A phenylalanine on a loop is the landmark of this site on a Toprim domain-containing protein from Euryarchaeota. Beside it lie helices with hydrophobic side chains bordered by charged ones.

Target: MKPRVNAKLQFNLFKMDDKRRLEGIKNVLLEMKEYANDGAVVVVEGEKDRRSLSSLGIRNCIKFPIKESLLNFSESLAREDRGIILLTDWDSKGEELSKIIEANLRNMGLSPDIRIRNRLKSLVFRDIKDVESLSRYLDRMIYDAFEIPTEQFLSKT

Starting minibinder, 89 residues: MDREYLEELLELLEQLEEAFEEKEEDGDDDLDSEIVELLKKANKAASKIEDSGDFIFLFIDLISEAKSSKKAIKIVKRMKKKVKKRLAA

The predicted pose of the binder on its target:
Amino acid sequence: MKPRVNAKLQFNLFKMDDKRRLEGIKNVLLEMKEYANDGAVVVVEGEKDRRSLSSLGIRNCIKFPIKESLLNFSESLAREDRGIILLTDWDSKGEELSKIIEANLRNMGLSPDIRIRNRLKSLVFRDIKDVESLSRYLDRMIYDAFEIPTEQFLSKT
Amino acid sequence: MDREYLEELLELLEQLEEAFEEKEEDGDDDLDSEIVELLKKANKAASKIEDSGDFIFLFIDLISEAKSSKKAIKIVKRMKKKVKKRLAA
């Protein structure tokens, strides 16, 4: 049994930058959830992306179809008469997919939301590049916020 | 499956609420090791529950507000309400 350390333990709130980043991610996800609850569709690349968002309470996701061209997919989205949020991965392929679908939809007179994707990218880019990882990334950051640094404890003896 | 983790989470949240209430009565704004250990255990239990997003967002709120025992108690009570709702379903 390890001895209790009762004199110098501190709550390990991780750096202020990480705290602000967590709050920023939460705010973007809650805004996206609100749009989805109001009928907007969230367009993702694959089933694992949809599952990650579903675990966060975002359930109105449509994934890219296997058999349709991007233009045909864009046309089907336009016929839905719904808000459209483009949330492809933040790697180079996901950026290109987002630009193609956005351009197609704009040519059809629509204005898809790309701001949510860009805001999430700015908050997570250094650590993850895919939507699939998002829920696990948040779990990791929250858990690490409560970690007590061992070096801080030892330096006080 | 989730029921085991929900019951564990509820017990930890009850202990957290009591610990924050004691802290509020003492006027001490610092978190102690007991509260930190309870928070880590609660977060770990919550991460094992399907559709954990409700708890993820509330834990982010807790990280932001943990210095205020009053606000922390409110957040813990909201978590308990969600756990109880799921246990009743």

The structures and every change in binding were computed, not measured. Initially, binder helix 2 lay against target I142 and F146, while helix 3 reached from target S55 across K26 to F146.

The first design, L31->V/D51->W, gave a predicted loss. Both binder positions sat in loops. V31 still touched target F11, but W51 gave up a salt bridge to target R59 and only grazed S54 and S55, probably a poor trade.

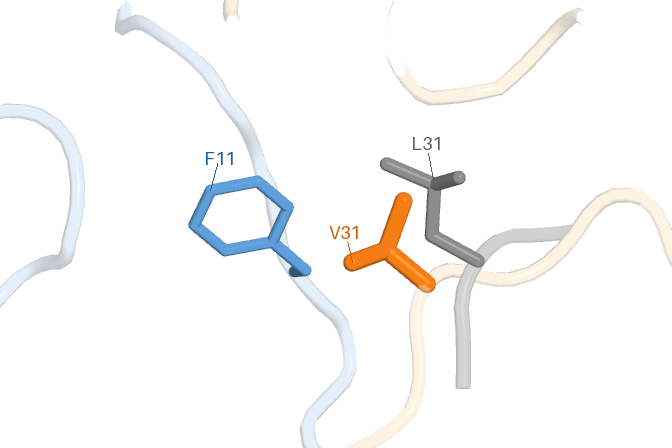
L31->V near target F11, with the old side chain gray, the new one orange and target residues blue. These views use one predicted model apiece and draw its polar contacts as dashes; the text counts only contacts that most of the models share.

D32->N/V83->A left predicted binding essentially unchanged. Neither the loop position nor the helix 4 position had a steady target contact before or after.

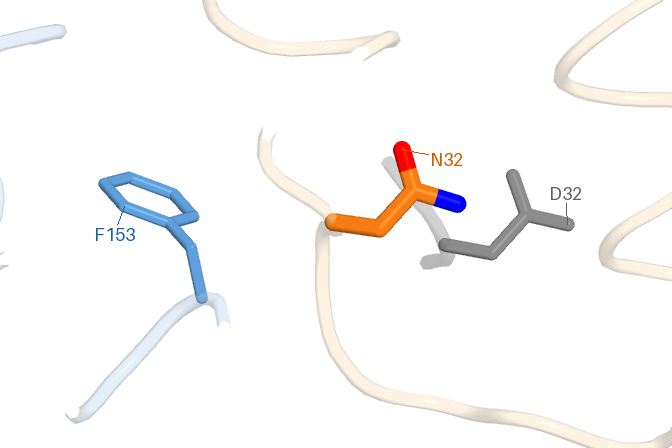
D32->N with target F153.

For L39->F/I56->T, the predicted effect was positive, making it the incumbent, or best design so far. On helix 2, the larger F39 reached target I142 as well as F146. On helix 3, T56 made only light contact where isoleucine had packed against target L138, D139 and I142. The added aromatic packing may have helped, but neither substitution was tested alone.

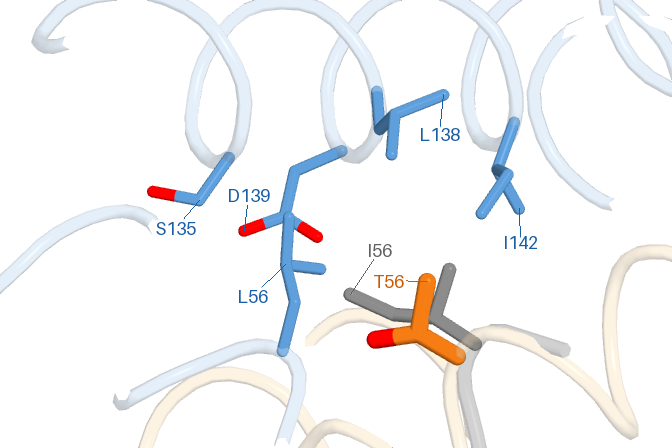
I56->T with target L56, S135, L138, D139 and I142.

S52->K/I63->V, both on helix 3, brought a large predicted gain and was carried forward. S52 had merely brushed target S55. K52 packed against it, shared a backbone hydrogen bond with it, and reached on to hydrogen-bond with target S135 and salt-bridge to D139. V63 kept target K19 but lost I142, A145 and F146 in this model, so the long, positive lysine seemed the likelier contributor.

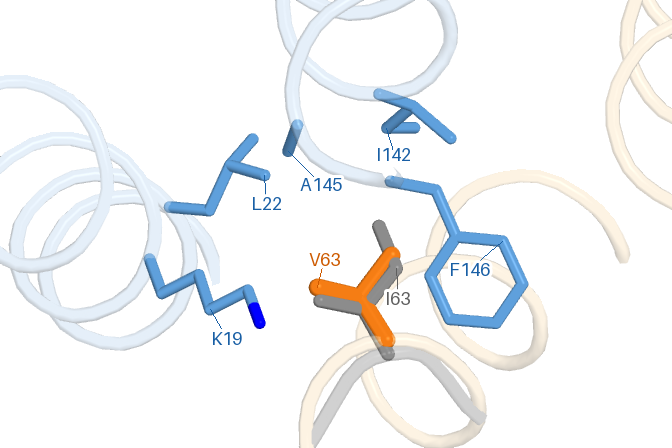
I63->V with target K19, L22, I142, A145 and F146.

With K52->L/D61->E came a large predicted loss. Leucine has no polar tip to offer target S135 or D139, and it scarcely met S55. Farther along helix 3, E61 kept its charge but not the salt bridge to target K26. Either broken charge pair could have mattered.

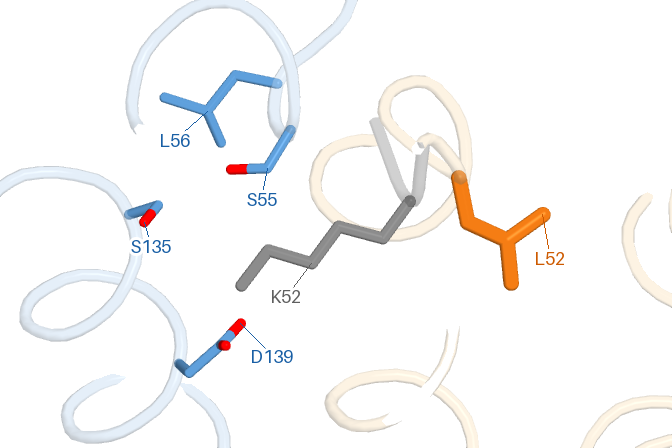
K52->L with target S55, L56, S135 and D139.

F39->L/K44->M produced a predicted gain and became the incumbent. The restored L39 kept target F146 but released I142, and binder K40, F59 and L62 also settled against F146. On helix 2, K44 had lacked a steady partner, whereas M44 packed against target Y143. A flexible, nonpolar methionine plausibly suited that ring, though the reversion may have contributed.

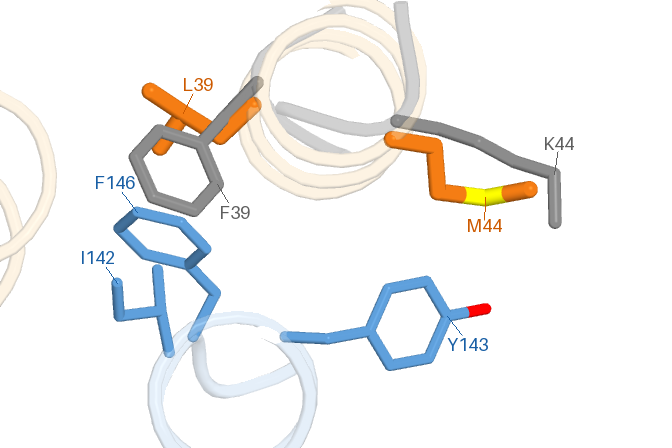
F39->L/K44->M with target I142, Y143 and F146.

The predicted effect of V36->K/N43->Y, both on helix 2, was strongly negative. V36 had nestled against target F146, E147 and I148, while the charged K36 only skimmed F146 and F153. Y43 still touched target I142 and hydrogen-bonded to D139, but the asparagine's bond to the D139 backbone was gone. Binder S47, T56 and F59 lost packing too, suggesting that the bulkier residues disturbed the fit.

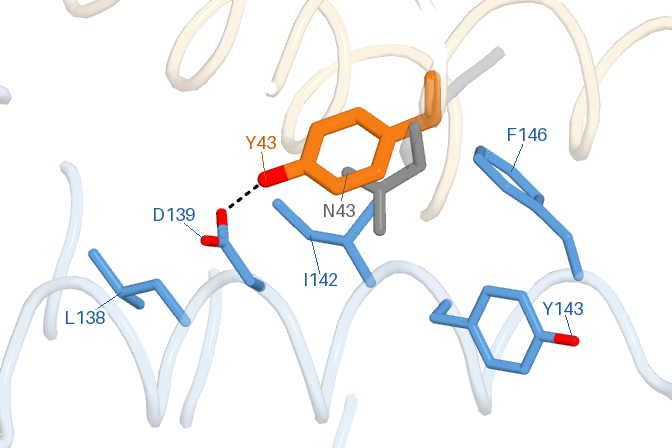
N43->Y with target L138, D139, I142, Y143 and F146.

S33->T/I60->V made no appreciable predicted difference. On helix 2, T33 added only a glancing contact with target I148. On helix 3, V60 retained target L22, K26 and I142, so a smaller branched hydrophobe apparently sufficed.

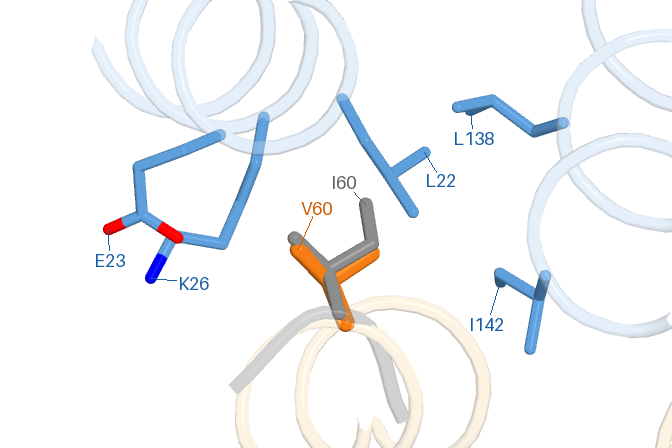
I60->V with target L22, E23, K26, L138 and I142.

N43->S/L62->F was also neutral in the prediction. S43 lost the hydrogen bond to the target D139 backbone and most of its packing, while F62 on helix 3 met target F146 as leucine had. That bond was perhaps dispensable, unless new contacts, such as binder S64 with target K19, compensated.

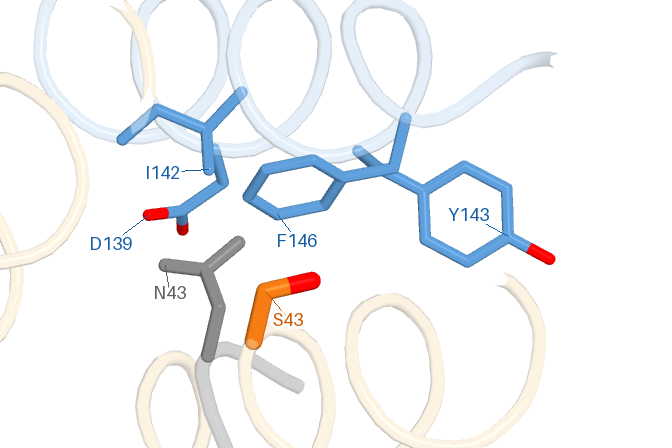
N43->S with target D139, I142, Y143 and F146.

E37->D/I60->K led to a large predicted loss. The complex could not be modelled reliably, so its contacts were unknown. E37 on helix 2 had no steady partner, but I60 had sat among target L22, K26 and I142. A positive charge in that hydrophobic patch, beside another lysine, was the likelier cause.

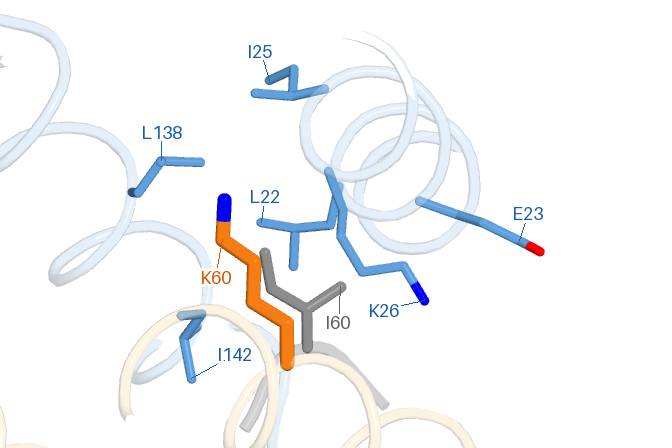
I60->K laid onto the incumbent's pose, with target L22, E23, I25, K26, L138 and I142.

For V36->I/D51->P, the predicted effect was negative. Although larger than valine, I36 held only target F146, losing E147 and I148. P51 rested on target S55 but could not replace the salt bridge to R59. Both changes removed contacts, so the cost may have been shared.

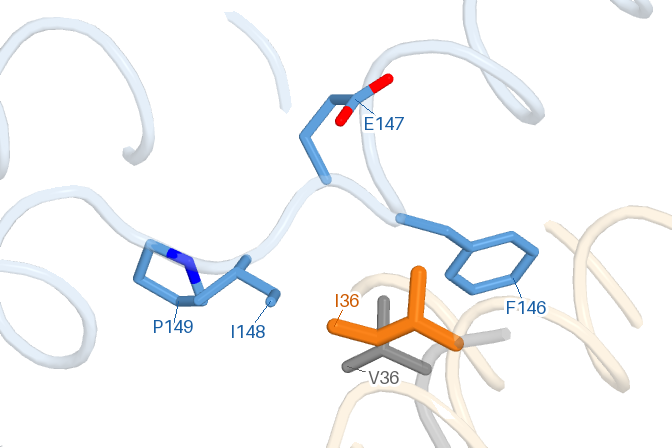
V36->I with target F146, E147, I148 and P149.

Predicted binding held steady with D32->S/E37->N. D32 had only grazed target Q152, and neither new residue found a lasting partner, consistent with both lying outside the main interface.

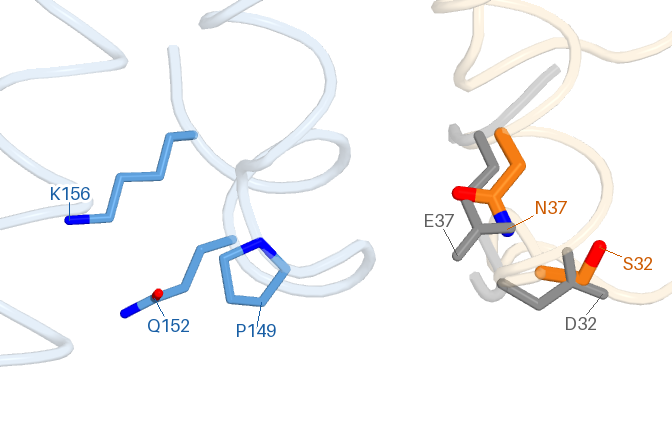
D32->S/E37->N with target P149, Q152 and K156.

A large predicted loss followed K52->S/S64->D, and the binder shifted position. S52 kept the backbone hydrogen bond to target S55 but no longer reached S135 or D139. On helix 3, S64 had lightly touched target E23, whereas D64 had no steady contact. The missing lysine probably mattered, and repulsion from E23 may have added to it.

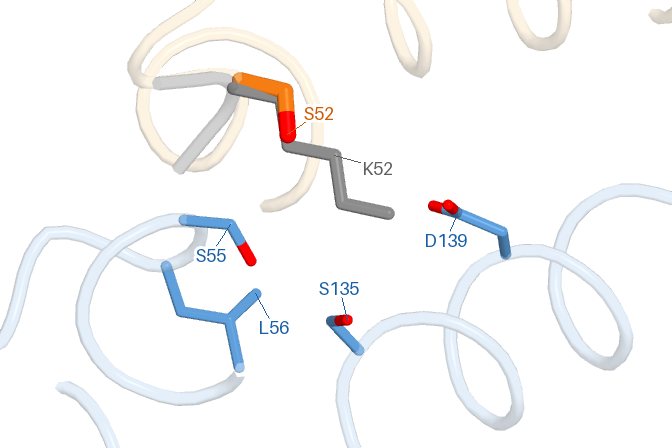
K52->S with target S55, L56, S135 and D139.

L39->F/K52->E had a strongly negative predicted effect. F39 packed against target F146 just as leucine had. E52 preserved the contacts with target S55 but set a negative charge beside D139, and binder N43 and S47 lost their hold on that aspartate. Charge reversal was the most plausible explanation.

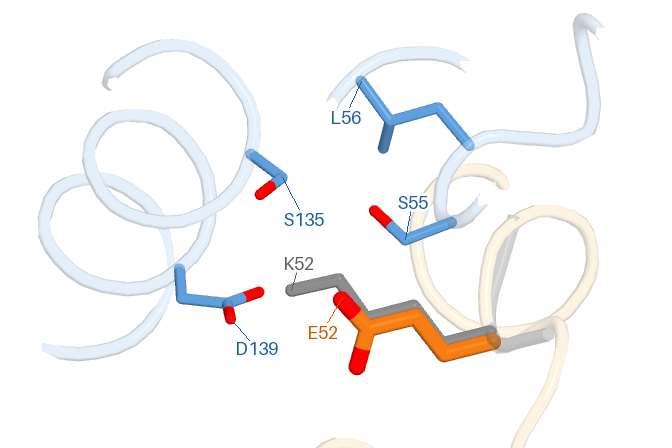
K52->E with target S55, L56, S135 and D139.

F57->H/D61->N, both on helix 3, registered a predicted loss. The smaller, more polar H57 kept target K26 and L30 but lost L29, and N61 reduced the salt bridge with K26 to a neutral hydrogen bond. Either change could have loosened this patch.

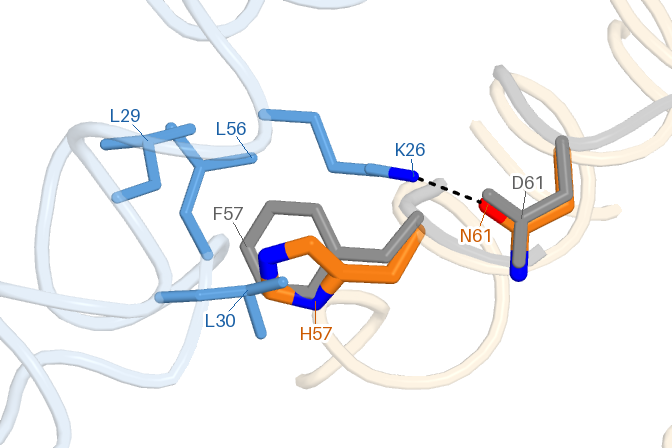
F57->H/D61->N with target K26, L29, L30 and L56.

The best design overall was the incumbent reached with F39->L/K44->M. It differed from the start by K44->M/S52->K/I56->T/I63->V and showed a large predicted gain over it, with a confidently modelled interface.

Final sequence: MDREYLEELLELLEQLEEAFEEKEEDGDDDLDSEIVELLKKANMAASKIEDKGDFTFLFIDLVSEAKSSKKAIKIVKRMKKKVKKRLAA

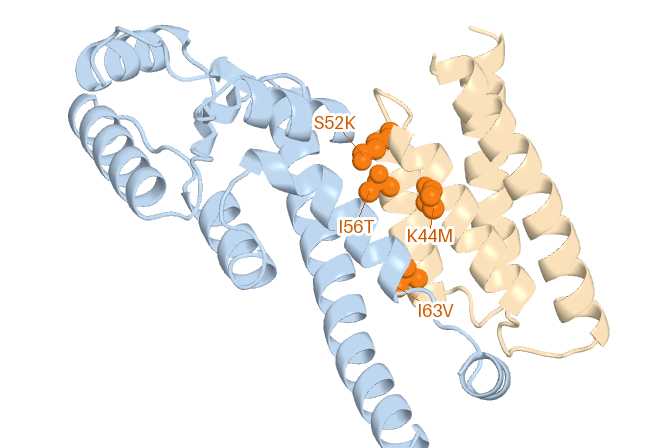
The final complex, with the target pale blue, the binder pale orange and side chains that differ from the start as orange spheres.

For this target, the predictions favored a long, positive side chain at binder position 52, reaching target S135 and D139. Every design that replaced that lysine had a large predicted loss, although each carried a second substitution. They also favored keeping binder D51 and D61 opposite target R59 and K26, while binder D54 paired with target K33.

The rest of the favored interface was mostly hydrophobic: binder V36, L39, F59, L62 and V63 around target F146, M44 on target Y143, F57 against target L29 and L30, and isoleucine or valine at 60 between target L22 and I142. Binder positions 32, 33, 37 and 83 tolerated the modest changes seen in neutral designs. With the same caution about paired substitutions, the predictions argued against lysine at binder 36 or 60, a bulky ring at 43, a more polar ring at 57, and an acid at 52 facing target D139.